# A nanobody meets a RelE/StbE toxin

We begin with a nanobody that lays its third binding loop, CDR3, across the helices of a small protein, while CDR1 and CDR2 settle around the edges of that patch. The protein is our target, the RelE/StbE family addiction module toxin from Lancefieldella rimae.

Here is the target: MTYEIRFTKTARRQIHEITFYLKKLGPAAANRFLENLRNQIKLLESGVIDYGKSHIKELAAVDIHSCLAGKYVLLYRVLDGTIVILSVFHGSQDYAKLFRESPCGV

And here is the starting nanobody: DVQLVESGGGSVQAGGSLRLSCAASGRTSSNSIMAWFRQAPGKEREFVVAINRYDGDTSYADSVKGRFTISVDNAKDTVYLQMNSLKPEDTAVYYCAADMFDGPEAEFWSYWGLGTQVTVSS

Folding the sequences together gives this model.
């Protein structure tokens, strides 16, 4: 089975900000980030891999899933055949805290 | 994994209007965001407008705000660019682009059409 993929406004803003930041380091870094992200989204869309809920208790308690795209963590929710990408953080960030503080829509 | 086909280009006098179409096919996640870029002779390809097909969110380059309107018909997987109050400066090849997410510069977009010429004469 396959999933529809949606991105929240927050996730799209974060992807844009990460891309802009990485471009300052060189176009190759930005392109690598985007390619990793595209590949992971395609894997989620395929339904072949079930990454399960986040290992962080407070995220799992609200049914948030996580997976990696290179060095970055995707936080997402699975809703009746749709995967909604909620946020994107660098894996070194305290993303549970940052996610709590973000204006992520329902 | 996405194909994009533009149509609707042509010649028009300044102040006139044209409507461009871009039909998409292939992987739906890869064309969630659709955009128009344009390239005038001797210039780099520049962003014109983008739309998120699912929530309708749009962004326009300042040079076209108020004159151009993007819309989508999801039943036909087609986006439209209504270009009004055209100026000679709008003369360019217009390219349709698609990706999972938007970016400000052409190099960050994965899928492209072959382009359609728009010529605005004074």

Residues are numbered sequentially along each chain, without an antibody numbering scheme. Every structure here is a prediction, and every effect on binding is computed from the modelled interface rather than measured.

In the binder's CDR3, M100 and F101 lie in a largely hydrophobic patch around target F7, L37 and I41, while F108 rests against target K23, A30, N31 and L34. Charges surround this patch. Binder D99 pairs with target R38, binder E105 with target K23, and binder D55 and D57 with target R12. On one flank, binder R27 and S29 meet target E45.

Each step applies a few mutations to the running best, which for now is this starting design.

## 1. S32N+F101W

S32N+F101W is predicted to be severely damaging. Before the change, S32 in CDR1 has no lasting contact with the target, whereas F101 in CDR3 nestles among target F7, I15, L34 and L37. The variant cannot be placed reliably, so we have no new contacts to read. Tryptophan may be too bulky for that pocket, but we cannot separate its effect from that of S32N. We keep the starting design.

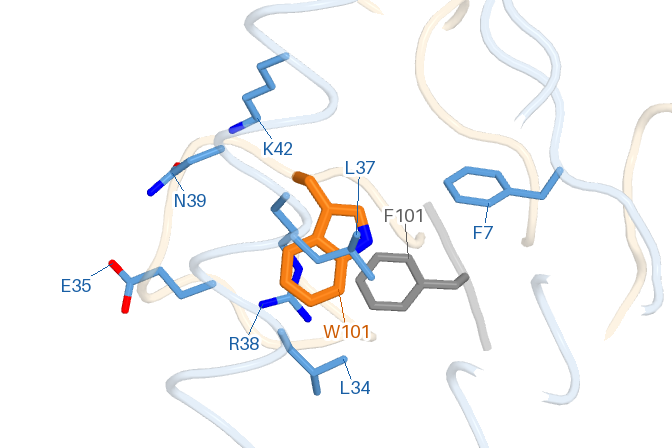
F101W is laid onto the earlier pose near target F7, L34, L37 and R38, with the old side chain gray, the new one orange and target residues blue. Each close-up shows one of several predicted models, with close polar atoms joined by dashes; the discussion ignores those that don't recur across predictions.

## 2. D57E+E107M+F108S

With D57E+E107M+F108S, the modelled interface deteriorates sharply. D57 in CDR2 starts with a salt bridge to target R12, and E107 in CDR3 only grazes target P27 and N31. Binder F108 covers the helical surface at target K23, A30, N31 and L34. No convincing arrangement emerges for the variant. A small, polar serine could hardly replace that ring, which makes F108S a plausible suspect, though an unproven one.

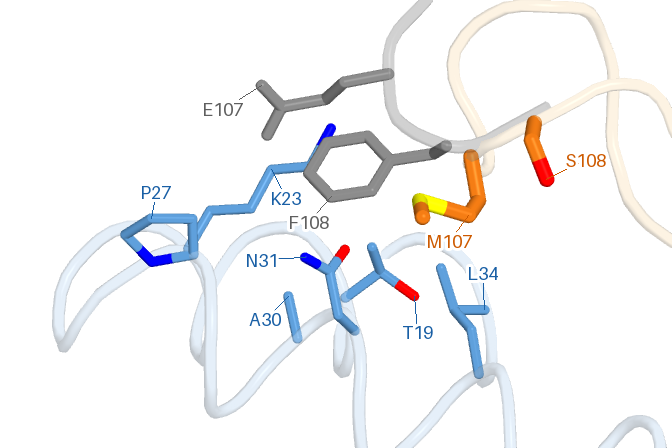
F108S and E107M appear beside target T19, K23, P27, A30, N31 and L34.

## 3. D57Y+Y111T

Next comes D57Y+Y111T, and it is predicted to be highly damaging. Tyrosine removes the charge that binder D57 offers target R12, and threonine replaces a CDR3 ring that just brushes target K42. The variant's position on the target is too uncertain to show new contacts, and the old ones do not settle why the loss is so large. The starting design remains the running best.

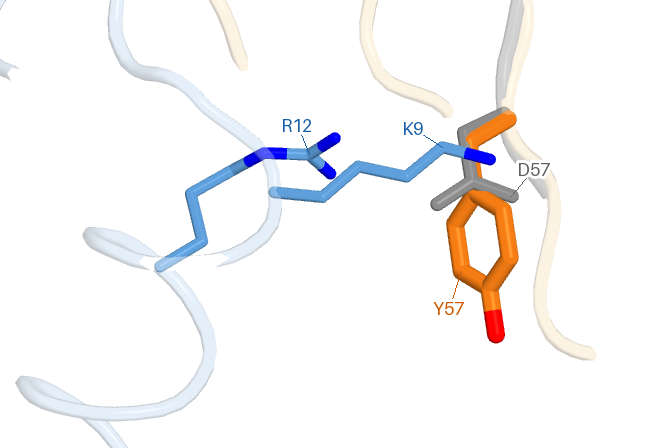
D57Y is overlaid on the earlier pose, next to target K9 and R12.

## 4. S32Q+Y54L+M100I

When we make S32Q+Y54L+M100I, the modelled interface improves. In CDR1, glutamine reaches where serine does not, forming hydrogen bonds to target R12 and to the backbone of target I5, in a strand. In CDR2, L54 leans on target R6 as the tyrosine does. In CDR3, I100 keeps contact with target F7 and R38, exchanges target I41 for L37, and adds a hydrogen bond from its backbone to target R12.

Elsewhere, binder T28 and S29 gain contacts with target E45, and binder D55 loses its salt bridge to target R12. The new hydrogen bonds plausibly outweigh that loss, although the credit belongs to the set. All three mutations carry forward.

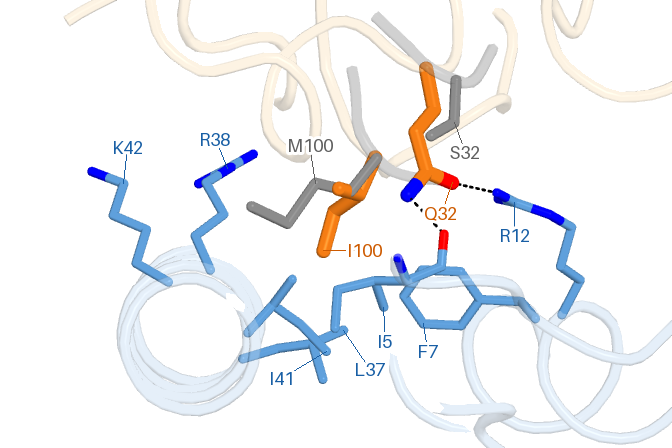
M100I and S32Q are shown among target I5, F7, R12, L37, R38 and I41.

## 5. G103L+E105D

G103L+E105D is predicted to be advantageous. Both sites are in CDR3. Glycine, with no side chain, scarcely reaches target H16, whereas leucine lies against target H16, T19 and L34, apparently filling unused space beside the hydrophobic patch. Binder E105 has only a marginal contact with target K23 in the running best. The shorter D105 forms a salt bridge to that lysine, and so does binder E107.

Some CDR1 contacts with target E45 fall away. Packing, charge pairing or both may account for the net gain, and the pair joins the running best.

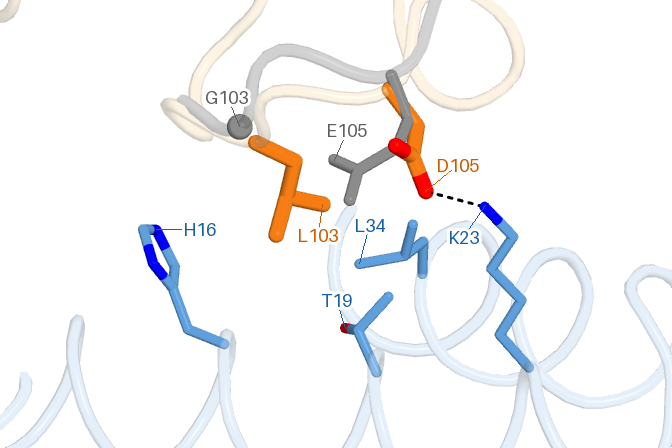
G103L and E105D face target H16, T19, K23 and L34.

## 6. L54A+F101Y

After L54A+F101Y, the modelled interface deteriorates badly. Alanine largely gives up the contact between binder L54 and target R6. Binder F101, by now enclosed by target F7, I15, L34, L37, R38 and I41, becomes a tyrosine that keeps its packing only with target L34 and L37 and hydrogen-bonds to target R38. Burying a hydroxyl among nonpolar side chains is costly, so the ring may be shifting to find it a partner. The trimmed leucine could contribute too, and we keep neither mutation.

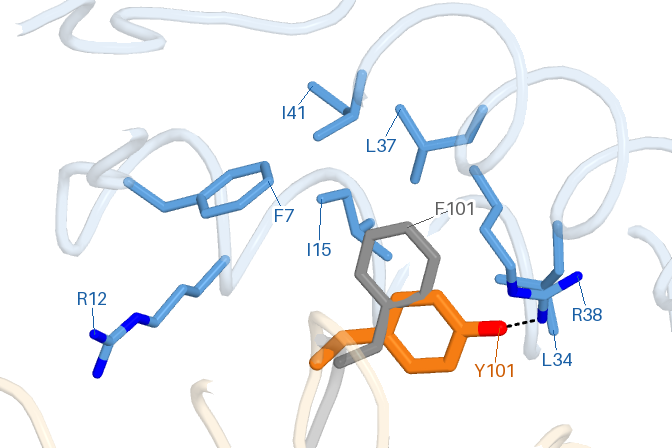
F101Y is drawn with target F7, R12, I15, L34, L37, R38 and I41.

## 7. S30A+D99N+D105E

The combination S30A+D99N+D105E is predicted to be damaging. In CDR1, A30 loses the serine's faint contact with target K42. In CDR3, neutral N99 hardly reaches target R38, where aspartate makes a salt bridge. Binder E105 still pairs with target K23, but binder E107 no longer does, and binder F101 slips off target F7. Losing the charge opposite the arginine is a reasonable explanation, though it is not tested alone. The running best stands.

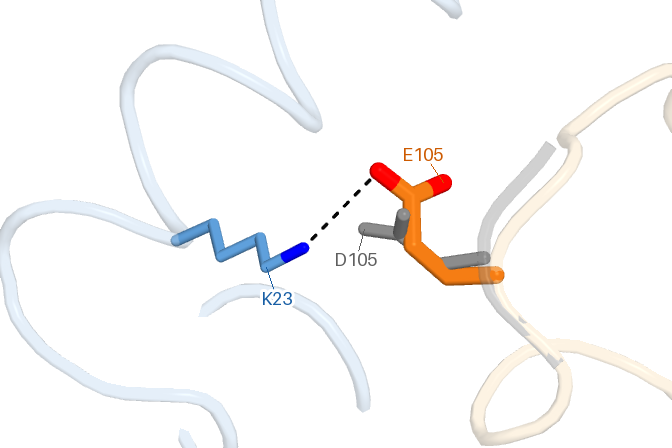
D105E is seen alongside target K23.

## 8. L54F+I100L+D105E

With L54F+I100L+D105E, the modelled interface deteriorates. Yet the contacts change very little. Binder F54 still rests on target R6. Binder L100 retains target F7 and I41 and the backbone hydrogen bond to target R12, and also touches target R38. Binder E105 keeps the salt bridge to target K23.

As in step 7, D105E comes with the loss of binder E107's bridge to that lysine, so the longer acid may compete with its neighbour. Beyond that, the contacts explain little, and we set the variant aside.

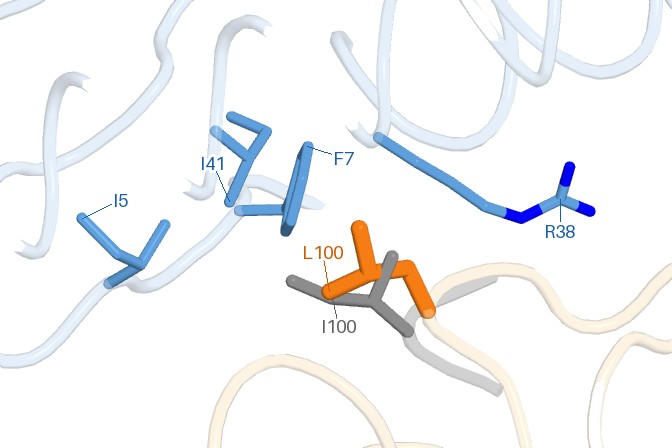
I100L appears with target I5, F7, R38 and I41.

## 9. I100Q+L103V+F108M

I100Q+L103V+F108M is predicted to be strongly damaging. Each of these CDR3 positions gives up packing. Polar Q100 keeps target I41 but loses target F7 and the backbone bond to target R12. The shorter V103 reaches target L34 but no longer H16 or T19. Flexible M108 holds target K23 and L34 while releasing T19, A30 and N31.

Small gains nearby, including a restored bridge from binder D55 to target R12, do not compensate. The likely lesson is that this surface rewards broad nonpolar coverage.

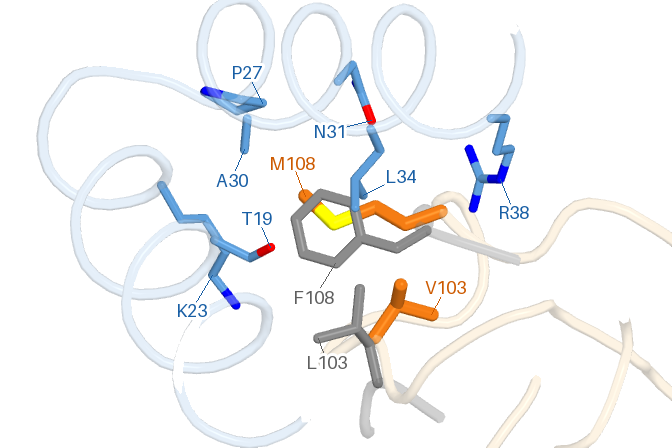
F108M and L103V are displayed against target T19, K23, A30, N31 and L34.

## 10. L54I+D99N

Try L54I+D99N, and the modelled interface deteriorates. Isoleucine branches closer to the backbone than leucine, and binder I54 only skims target R6. Binder N99 manages a hydrogen bond to target R38 this time, in place of the salt bridge. As in step 7, binder F101 loses target F7 and binder E107 loses its bridge to target K23. That repetition suggests D99 helps seat the whole loop, although both variants carry other mutations.

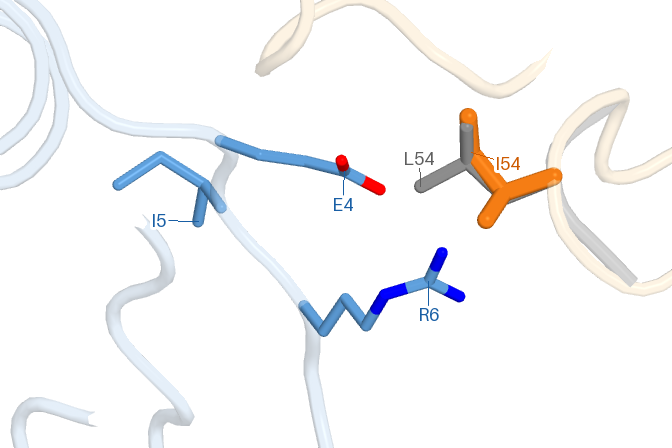
L54I is pictured beside target E4, I5 and R6.

## 11. I33E+D99W

The pair I33E+D99W is predicted to be severely damaging. In the running best, I33 of CDR1 lies against target R12, and D99 of CDR3 pairs with target R38. You might expect glutamate to suit a nearby arginine, but the variant yields no trustworthy pose in which to check. Replacing the small acid at binder position 99 with a large neutral ring plausibly costs both charge pairing and fit. We stay with the design from step 5.

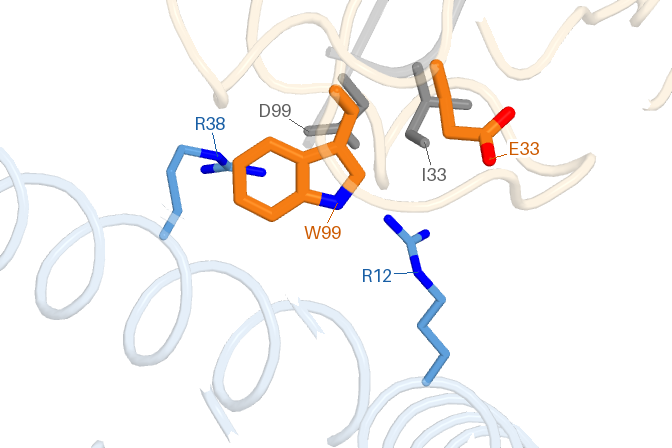
D99W and I33E are shown with target R12 and R38.

## 12. R27Y+D57W

With R27Y+D57W, the modelled interface improves. In CDR1, R27 gives up its salt bridge to target E45, and the tyrosine finds no stable partner. In CDR2, D57 has already lost contact with the target, and tryptophan establishes none. Elsewhere, binder S29 gains packing against target I5, while binder I33 loses its packing against target R12.

These contacts do not explain the gain; an indirect effect on loop shape is only a possibility. Both mutations enter the running best.

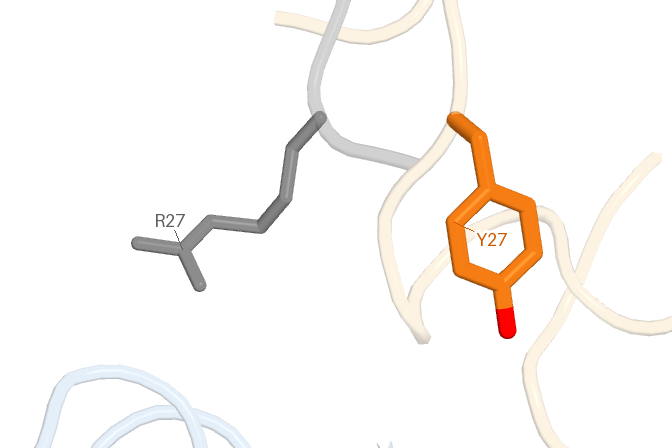
R27Y is shown with the old binder laid onto the new pose and no target residue near enough to draw.

## 13. T28L+I33V+Y111I

T28L+I33V+Y111I is predicted to be damaging. Binder T28, I33 and Y111 make only glancing contacts, with target E45, R12 and K42 respectively, and their replacements make no persistent ones. The more telling changes may be next door in CDR1. Binder S29 loses its packing on target I5 and its backbone bond to target E45, and binder Q32 loses its hydrogen bond to target R12. Binder S30 now bonds to target E45, which suggests the loop has shifted. None of these mutations is kept.

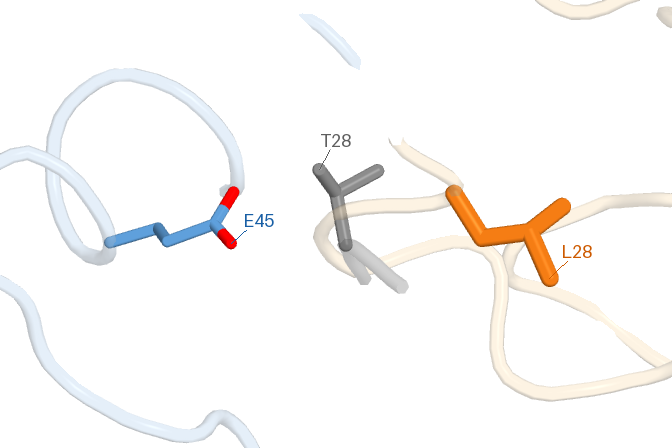
T28L is drawn next to target E45.

## 14. S29P+F101L+L103D

Under S29P+F101L+L103D, the modelled interface deteriorates drastically. With no dependable pose for the variant, we can only reason from what is removed. Proline lacks the hydroxyl and backbone NH of binder S29, a residue that hydrogen-bonds to target E45. Leucine offers less than binder F101 to fill the pocket around target F7 and L37. Aspartate puts a charge where binder L103 packs against target H16, T19 and L34. Any of these could hurt.

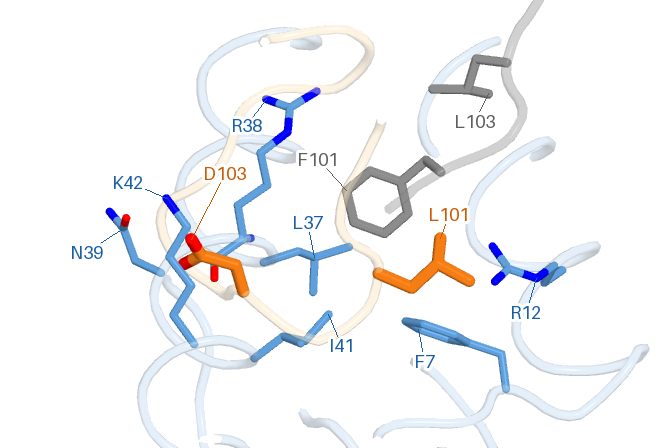
F101L and L103D are superimposed on the earlier pose, with target F7, R12, L37, R38 and I41.

## 15. S110D+Y111W

S110D+Y111W is predicted to be tolerated, leaving the design about level. Near the end of CDR3, D110 replaces serine's hydrogen bond to target R38 with a salt bridge and some packing, but it also sits close to the negative charge of target E35. Attraction and repulsion may roughly cancel. Binder W111 loses the tyrosine's light touch on target K42. With no clear gain, the running best is unchanged.

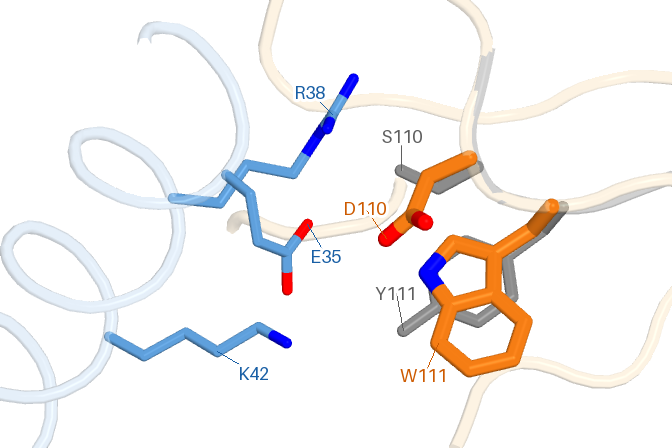
S110D and Y111W appear near target E35, R38 and K42.

## 16. S30W+F101Q

When we introduce S30W+F101Q, the modelled interface deteriorates steeply. In CDR1, S30 only just reaches target K42, whereas W30 lies against target L37, R38 and I41, surface that binder F101 covers in the running best. Polar Q101 retains only target L34. Backbone hydrogen bonds from binder S29 to target E45 and from binder I100 to target R12 also disappear. It seems a ring supplied by another loop does not make up for the lost phenylalanine, and we discard the pair.

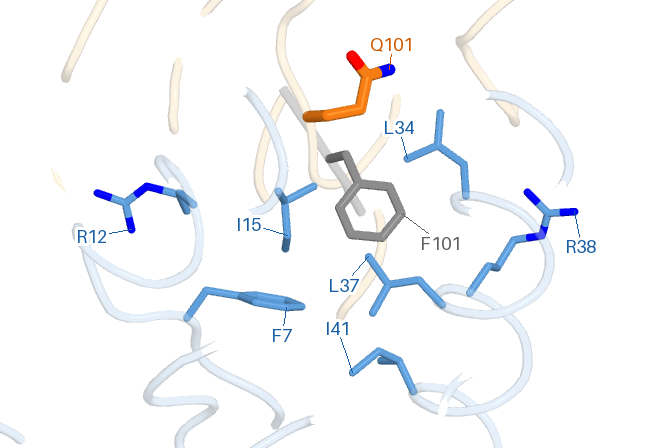
F101Q is set among target F7, I15, L34, L37, R38 and I41.

## What this target wants from a binder

The overall best is the design from step 12, carrying R27Y+S32Q+Y54L+D57W+M100I+G103L+E105D. Its interface is predicted with confidence and is far better than the one modelled at the start.

Here is its sequence: DVQLVESGGGSVQAGGSLRLSCAASGYTSSNQIMAWFRQAPGKEREFVVAINRLDGWTSYADSVKGRFTISVDNAKDTVYLQMNSLKPEDTAVYYCAADIFDLPDAEFWSYWGLGTQVTVSS

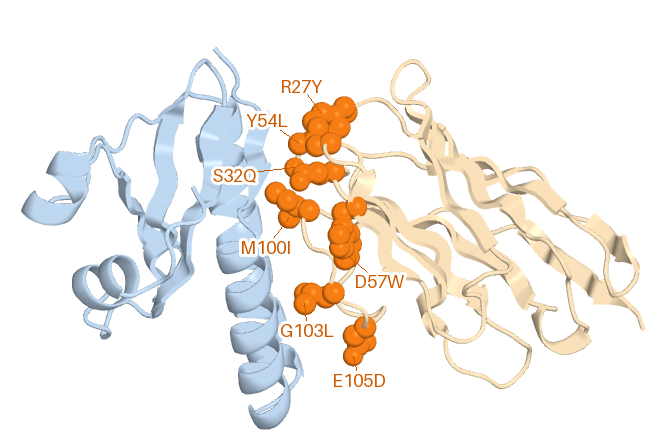
The whole final complex shows the target in pale blue and the binder in pale orange, with side chains that differ from the start as orange spheres.

Above all, the predictions favor a CDR3 that covers the target's helices with well-fitted nonpolar side chains. That means phenylalanine at binder position 101, in the pocket lined by target F7, I15, L34, L37 and I41, with isoleucine at 100 beside it. It also means leucine at 103 against target H16 and T19, and phenylalanine at 108 across target A30, N31 and L34.

Around that core, they favor matched polar partners: binder D99 and S110 for target R38, binder D105 for target K23, and binder D102 for target H16. From the other loops, S29 hydrogen-bonds to target E45, the long polar Q32 reaches target I5 and R12, and L54 rests on target E4 and R6.

They disfavor variants that resize binder F101 or make it polar, shrink the side chains at 103 and 108, or remove the charge at 99. An extra acid facing target R38 shows no clear benefit when it also lands near target E35. Because the mutations always come in groups, each preference for a single position remains an inference from predicted structures.